User: The target is a DUF448 domain-containing protein from Actinomycetota, possibly just one domain of it: MTTSDTRTAVPERTCIGCRRHRPQSEMIRCALSAHVATVSRTAAGRGAWLCSYECFRTAERKKAFERAWKASISAAIVRDLDEKVRFAFEGVIINMEQFSSTKG
The starting nanobody is: QVQLQESGGGLVQAGGSLRLSCAASGNTSSINAIGWYRQAPGKEREFVAAINRVGRTLYADSVKGRFTISRDNAKNTVYLQMNSLKPEDTAVYYCASFVQDYWGQGTQVTVSS

Co-folded model of the target and the binder:
């Protein structure tokens, strides 16, 4: 176990789905600006952080994005964001699926 | 620590083509997806295209059908082929890791009419 602190520490963020605190390097940031939702560390707007696609689905069900962004979001925006969030995590999930390709 | 280095920018006439490259070095196993973003003067940076570890791609609507993103895993390099360029494509183009805060220095693309 490494010590937590002095020279390589990254900011921690709270996942809006599962509420865990994690280094932001292990998460994606979603932002809403001018009715466009995007996955980006640098896009303008309030950030909402996620550690997994499952957490995106949980956040959607709980209206966590609307709370974080203080704005209602349309179904079209949610569908676009869903595609981007799935894309961002797909490599990790695909690797787990590829473990199962040997069928045990 | 990942370093990203863009190349391939320049001046081109409308209708022309350019190919941008983004070479990644350092701890590249820690990144899943690399994307291209662009920023024109006086505008916010906007997403252009991205490709993830399994080869899936995403494109902004404004570039679909004209730009193609690809990767060469052996060279740790991502390419953006830009065809049918328009003056509104003029911007500084940045490559960046999708999950982490690694950014390249930017390369200027100027499309003249």
């Amino acid at each position: 176990m490494t010590t937590s602190d002095t020279r390589t520490a990254v900011p921690e963020r709270t996942c809006i789905g599962c509420r865990r605190h994690r280094p932001q390097s292990e998460m994606i940031r979603c932002a809403l600006s001018a009715h466009v939702a995007t996955v980006s560390r640098t896009a303008a707007g309030r950030g909402a952080w996620l550690c997994s696609y499952e957490c995106f689905r949980t956040a959607e069900r709980k209206k966590a994005f609307e709370r974080a962004w203080k704005a209602s979001i349309s179904a079209a925006i949610v569908r676009d964001l869903d595609e981007k969030v799935r894309f961002a995590f797909e490599g990790v999930i695909i690797n787990m699926e590829q473990f199962s390709s040997t069928k045990g | 620590q990942v370093q990203l280095q863009e190349s391939g920018g320049g001046l081109v006439q409308a209708g022309g083509s350019l190919r941008l490259s983004c070479a990644a070095s350092g701890n590249t196993s820690s990144i899943n997806a690399i994307g291209w973003y662009r920023q024109a003067p006086g505008k916010e940076r906007e997403f252009v295209a991205a490709i993830n570890r399994v080869g899936r791609t995403l494109y902004a609507d404004s570039v679909k059908g004209r730009f193609t993103i690809s990767r060469d895993n052996a060279k740790n390099t991502v390419y953006l082929q830009m065809n049918s360029l328009k003056p509104e494509d003029t911007a500084v183009y940045y490559c960046a890791s999708f999950v982490q805060d690694y950014w390249g220095q930017g390369t200027q693309v100027t499309v003249s009419s």
Where do they meet?

Advisor: The site covers the target's helical residues Glu83 to Phe89, the following loop through Ile93, and a patch around Ile28, Val39 and Arg41. All structures and outcomes here are computed, with each swap's effect inferred from a modelled interface rather than measured. Numbering is sequential along each chain, not an antibody scheme. Swaps are always in the nanobody, and each candidate is compared with the reference, the best design so far.

User: What does Thr57→Arg + Asp101→Tyr do?

Advisor: Thr57 grazes the target's Phe87, while Asp101 forms a salt bridge with its Arg41 and a hydrogen bond with its Gln24. Predicted binding is greatly reduced, and no reliable pose emerges. Losing the charge pair may matter, but the two effects cannot be separated.

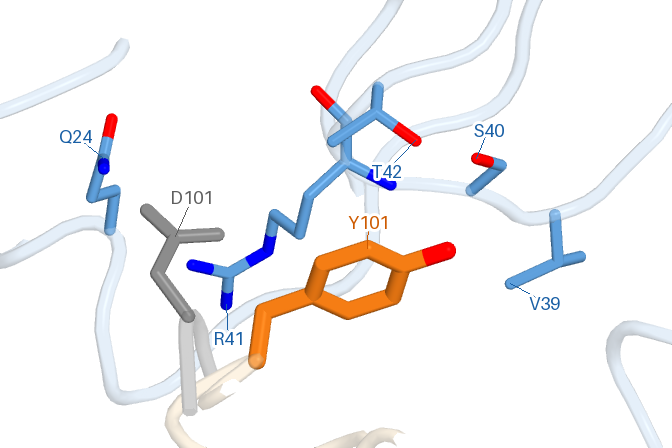
Asp101→Tyr overlaid on the reference pose near target Gln24 and Arg41, with the old side chain gray, the new orange and target residues blue. In every panel, a dashed line is a polar contact in that particular model; the description keeps to bonds found in a majority of the models.

User: And Asn52→Phe?

Advisor: In CDR2, Asn52 rests against target Phe87 and hydrogen-bonds to its backbone and to Glu90. The swap is predicted to diminish binding sharply, leaving the pose uncertain. A phenyl ring cannot make those bonds and probably crowds the site.

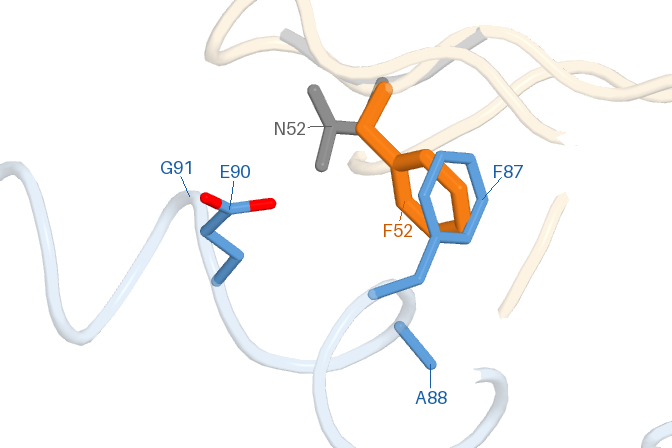
Asn52→Phe overlaid on the reference pose by target Phe87 and Glu90.

User: How about Asn32→Leu?

Advisor: This CDR1 asparagine hydrogen-bonds to the backbone of target Ala88. The candidate is expected to be a weaker binder and has no dependable pose. Leucine is similar in size, so the missing polar amide is the likely cause.

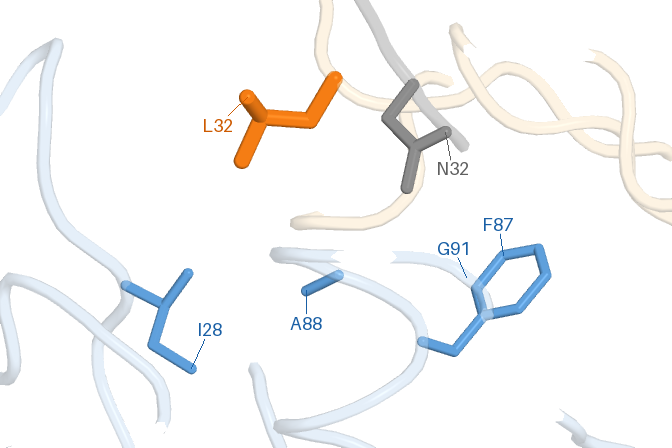
Asn32→Leu near target Ala88 and Gly91.

User: What about Ala50→Leu?

Advisor: Ala50 lies against target Phe87. Leucine is expected to reduce affinity, and the model finds no convincing pose. A small residue here probably leaves room for the target's ring.

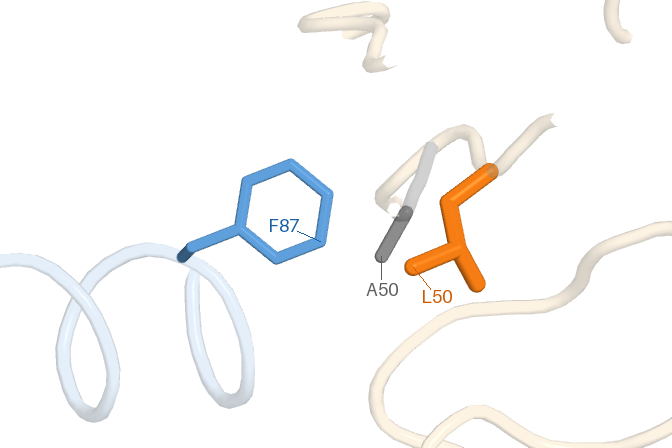
Ala50→Leu beside target Phe87.

User: How does Leu58→Lys + Asp101→Tyr fare?

Advisor: Leu58 packs against the target helix at Glu83, Lys84 and Phe87, and Asp101 pairs with target Arg41. Together the swaps are expected to hurt badly, with no clear pose. Lysine brings charge to a hydrophobic contact, but the lost salt bridge could also be responsible.

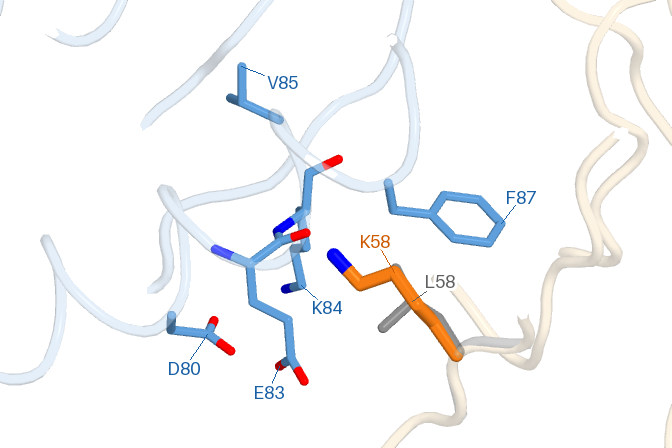
Leu58→Lys overlaid on the reference pose by target Glu83, Lys84 and Phe87.

User: And Arg53→Glu + Leu58→Tyr?

Advisor: Arg53 has no consistent partner in this reference, while Leu58 sits on the target helix. This candidate is expected to be a much weaker binder, and its placement is unresolved. Tyrosine may fit the helix poorly, or the new negative charge may be unwelcome near target Glu90.

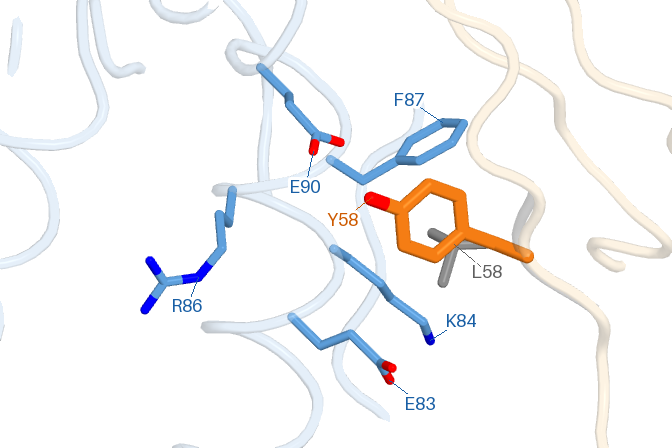
Leu58→Tyr overlaid on the reference pose by target Glu83, Lys84 and Phe87.

User: What happens with Ser29→Tyr?

Advisor: Ser29, in CDR1, makes no lasting target contact. Predicted binding is improved, and this candidate becomes the reference. Tyr29 only brushes target Ile93, while the pose shifts so that nanobody Leu58 leaves target Lys84 and nanobody Trp103 leaves target Thr42. The gain may reflect that repositioning more than the faint new contact.

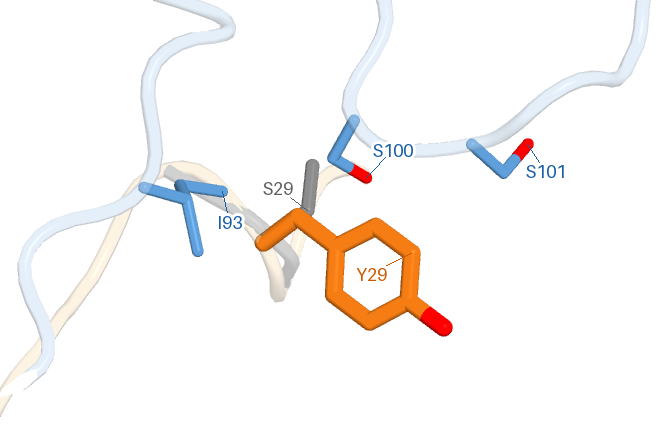
Ser29→Tyr near target Ile93, with the old binder overlaid on the new pose.

User: What about Asn27→Tyr + Phe98→Leu?

Advisor: Asn27 has no regular target partner, while Phe98 in CDR3 nestles against target Val39, Phe87 and Ala88. The pair is predicted to diminish binding greatly, and no trustworthy pose results. Leucine may underfill the ring's space, though Tyr27 could contribute.

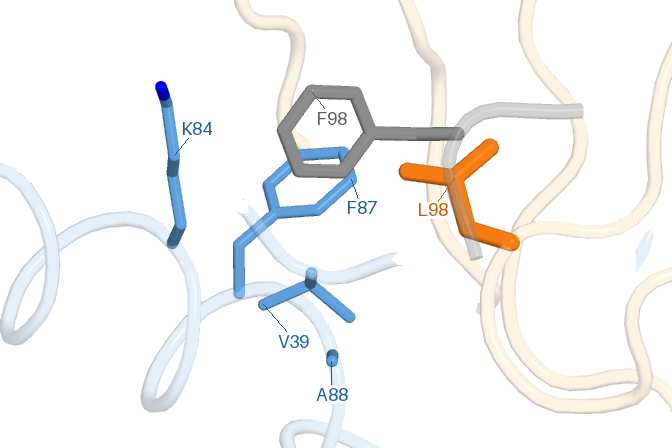
Phe98→Leu among target Val39, Phe87 and Ala88.

User: And Ile34→Leu + Phe98→Tyr?

Advisor: Ile34 makes no sustained target contact, and Phe98 occupies that same hydrophobic patch. These swaps are expected to enhance affinity, so both join the reference. Tyr98 keeps the ring's partners, and Leu34 gains none. The patch appears to accept either aromatic, but the contacts do not reveal which swap helps.

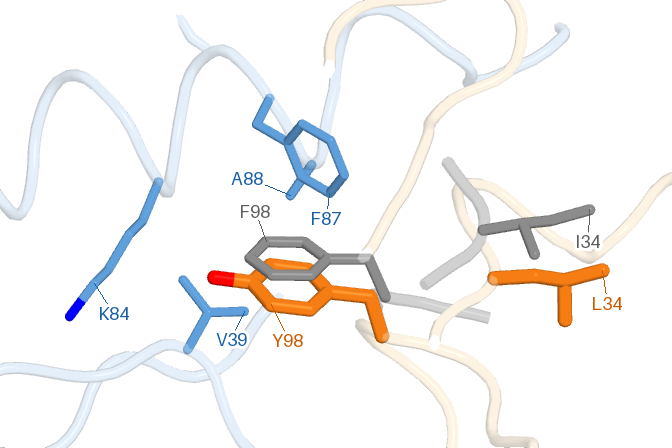
Ile34→Leu + Phe98→Tyr, with target Val39, Phe87 and Ala88.

User: What does Ile31→Val + Gly55→Leu do?

Advisor: Neither original residue touches the target consistently. The candidate is expected to be a stronger binder and becomes the reference. The new residues also lack steady contacts, but nanobody Leu58 regains target Lys84. An indirect effect on loop shape is plausible, from either swap or both.

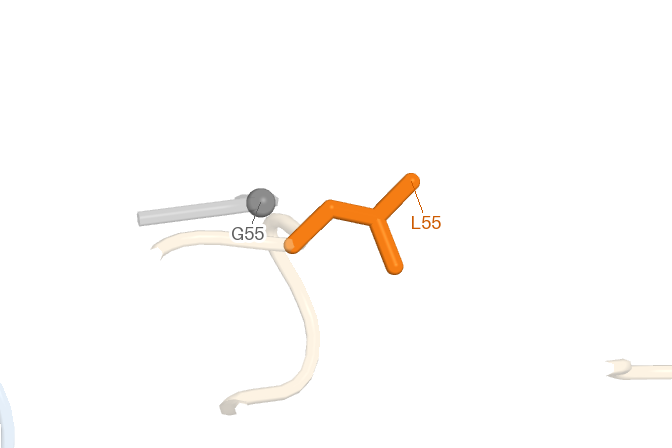
Gly55→Leu, with no target residue close enough to draw.

User: How about Asn52→Tyr + Tyr98→Arg?

Advisor: Asn52 now hydrogen-bonds to the target backbone at Phe87 and Glu90, and Tyr98 covers the patch around target Val39. Predicted binding is severely reduced, with no credible pose. Either could explain it: a bulky ring replaces the amide, and a charge enters a nonpolar patch.

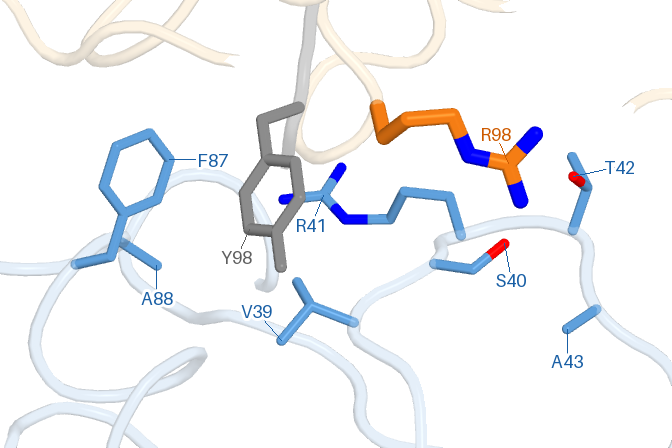
Tyr98→Arg overlaid on the reference pose near target Val39, Arg41 and Phe87.

User: And Ala33→Thr + Arg56→Thr?

Advisor: Both original residues touch target Phe87, and Arg56 forms a salt bridge with target Glu90. The pair is expected to hurt considerably. Both threonines still reach Phe87, but Thr56 offers Glu90 only a hydrogen bond. The pose shifts: nanobody Tyr29 and Val99 gain contacts, while Asn32 loses its backbone bonds to target Ala88 and Glu90. The lost charge pair and added bulk at 33 are both plausible causes.

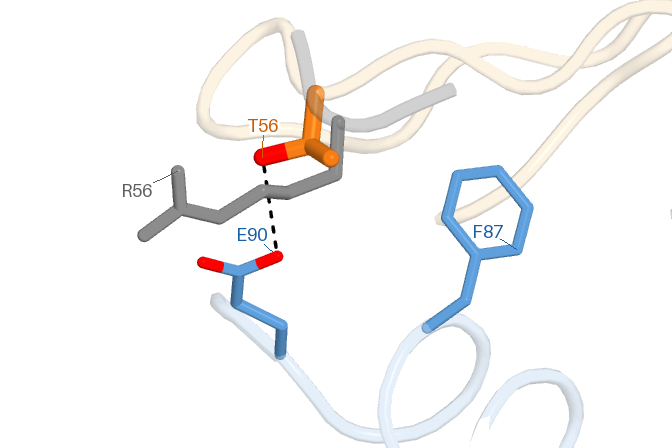
Arg56→Thr beside target Phe87 and Glu90.

User: What about Ile51→Arg?

Advisor: Ile51 makes only glancing contact with target Phe87. The swap is expected to reduce affinity substantially. Arginine touches Phe87 just as lightly, so the contacts do not explain this. The position usually faces a nanobody's core, where a charge could unsettle CDR2.

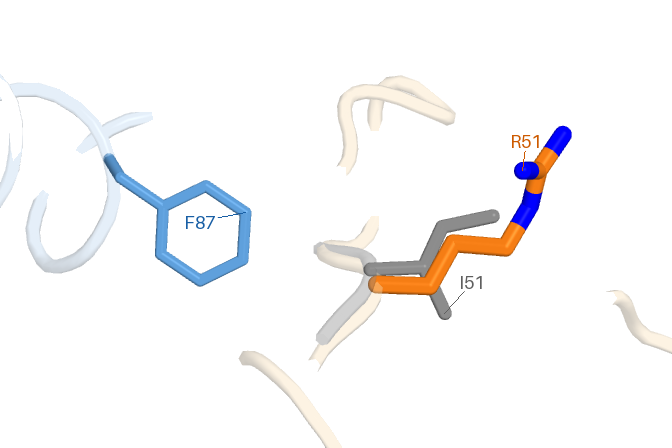
Ile51→Arg near target Phe87.

User: How does Ala50→Leu + Leu58→Glu fare?

Advisor: Both original residues flank target Phe87, and Leu58 also meets target Glu83 and Lys84. A far weaker binder is expected, with no settled pose. Leu50 was already unfavorable alone, and glutamate may add repulsion from Glu83.

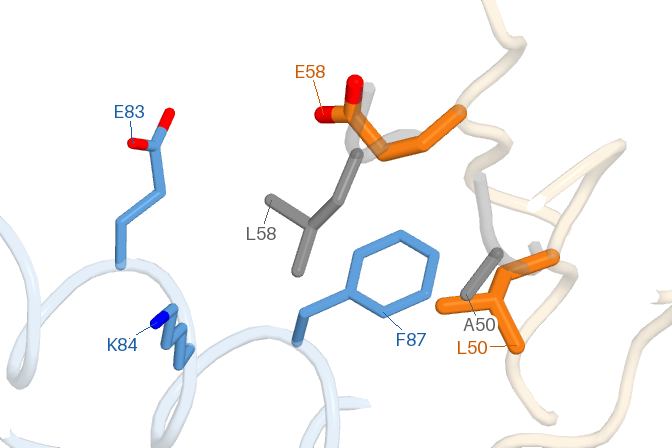
Ala50→Leu + Leu58→Glu by target Glu83, Lys84 and Phe87.

User: And Asn52→Trp + Arg53→Met?

Advisor: Asn52 bonds to the target backbone, and Arg53 now leans on target Ile93. This combination is predicted to diminish binding steeply, leaving the pose undetermined. Tryptophan probably shares the difficulty of the other rings at 52, though methionine may also play a part.

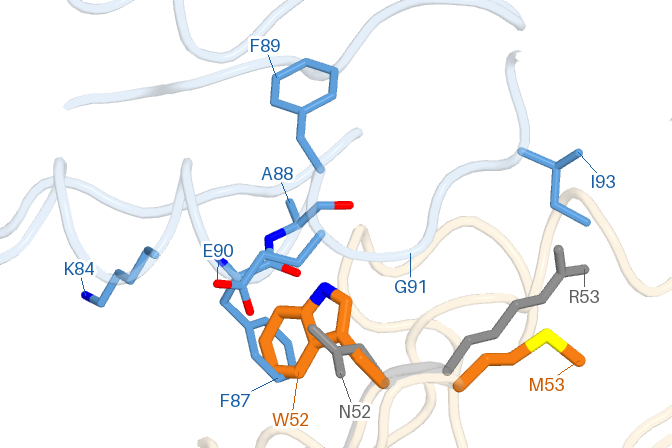
Asn52→Trp + Arg53→Met overlaid on the reference pose by target Phe87, Glu90 and Ile93.

User: What happens with Ala33→Lys + Arg53→Gln?

Advisor: Ala33 touches target Phe87, and Arg53 touches target Ile93. Predicted binding is reduced by a wide margin. Lys33 instead hydrogen-bonds to the backbone of target Ala88, and Gln53 meets target Gly91. Nanobody Asn32 loses its backbone bonds, as in the Thr33 candidate, suggesting that larger residues at 33 displace it, although neither was tested alone.

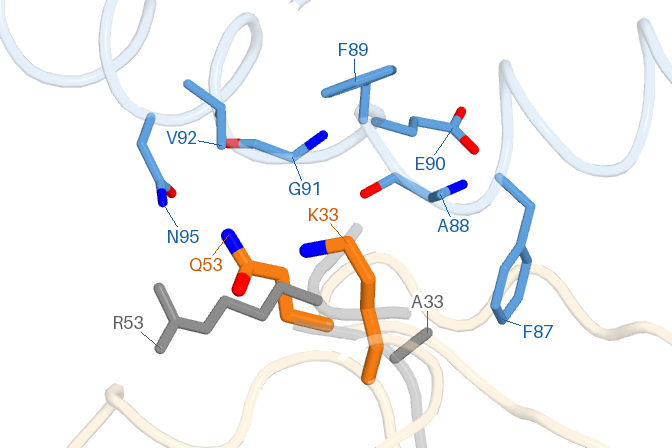
Ala33→Lys + Arg53→Gln near target Phe87, Ala88 and Gly91.

User: What about Leu58→Phe?

Advisor: Leu58 spans target Glu83, Lys84 and Phe87. The swap is expected to hurt greatly. Phe58 retains only Phe87, and although nanobody Tyr29 picks up target Glu26 and Phe89, nanobody Val99 loses its backbone hydrogen bond with target Arg41. Leucine's shape seems to matter beyond its hydrophobicity.

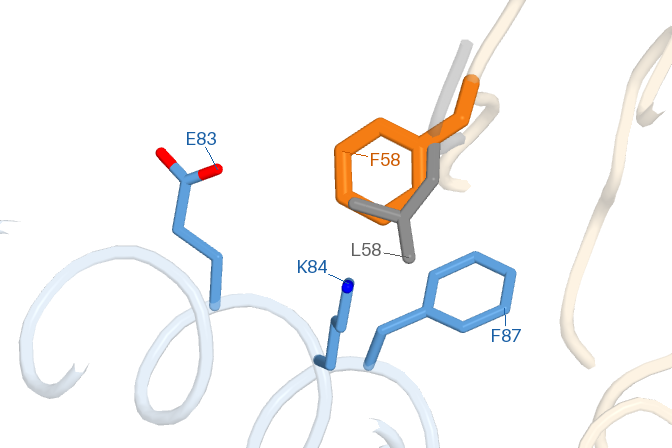
Leu58→Phe by target Glu83, Lys84 and Phe87.

User: And Arg53→Leu?

Advisor: Arg53 rests on target Ile93. The candidate is expected to be a much weaker binder. Leu53 only skims target Gly91, while nanobody Asn32 loses Gly91 and Val99 loses its bond with target Arg41. Arginine's reach, or perhaps its charge, appears to help seat the nanobody.

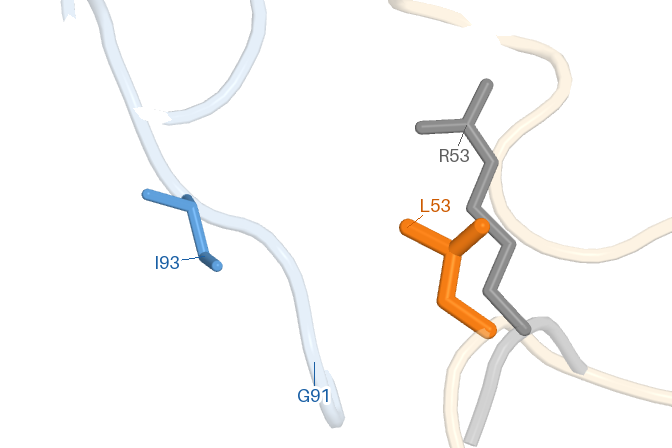
Arg53→Leu near target Gly91 and Ile93.

User: Which design comes out best overall?

Advisor: The one carrying Ser29→Tyr + Ile31→Val + Ile34→Leu + Gly55→Leu + Phe98→Tyr. It has a confidently modelled interface and is expected to be a much stronger binder than the start.
Its sequence is: QVQLQESGGGLVQAGGSLRLSCAASGNTYSVNALGWYRQAPGKEREFVAAINRVLRTLYADSVKGRFTISRDNAKNTVYLQMNSLKPEDTAVYYCASYVQDYWGQGTQVTVSS

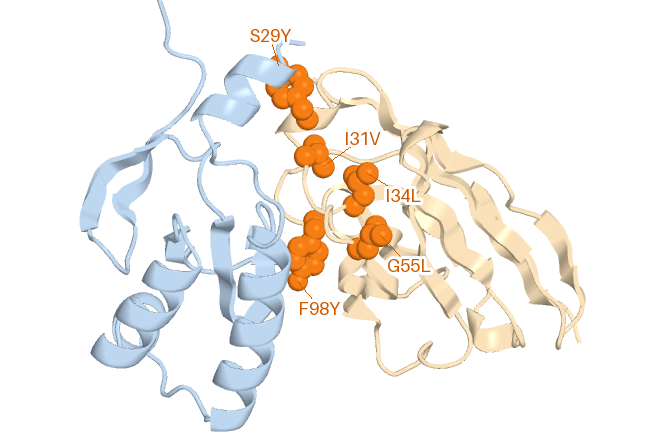
The final complex, with the target pale blue, the nanobody pale orange and changed side chains as orange spheres.

User: So what does this target want from a binder?

Advisor: The predictions favor a close fit around target Phe87. On the nanobody, that means small alanines at 33 and 50, leucine at 58 against the helix, and an aromatic ring at 98 reaching target Val39 and Ala88. Asn32 and Asn52 supply compact amides for the target backbone at Phe87, Ala88 and Glu90. Arg56 pairs with target Glu90, Arg53 reaches target Ile93, and Val99 ties in target Ile28 and Arg41.

The predicted gains come from swaps at the margins, one paired with a conservative ring change. The predictions disfavor rings at 52 or 58, bulk at 50, charge at 51, and leucine at 32 or 53. Enlarging Ala33, replacing Arg56 or Asp101, and removing the ring at 98 also look risky, though that evidence comes only from paired swaps.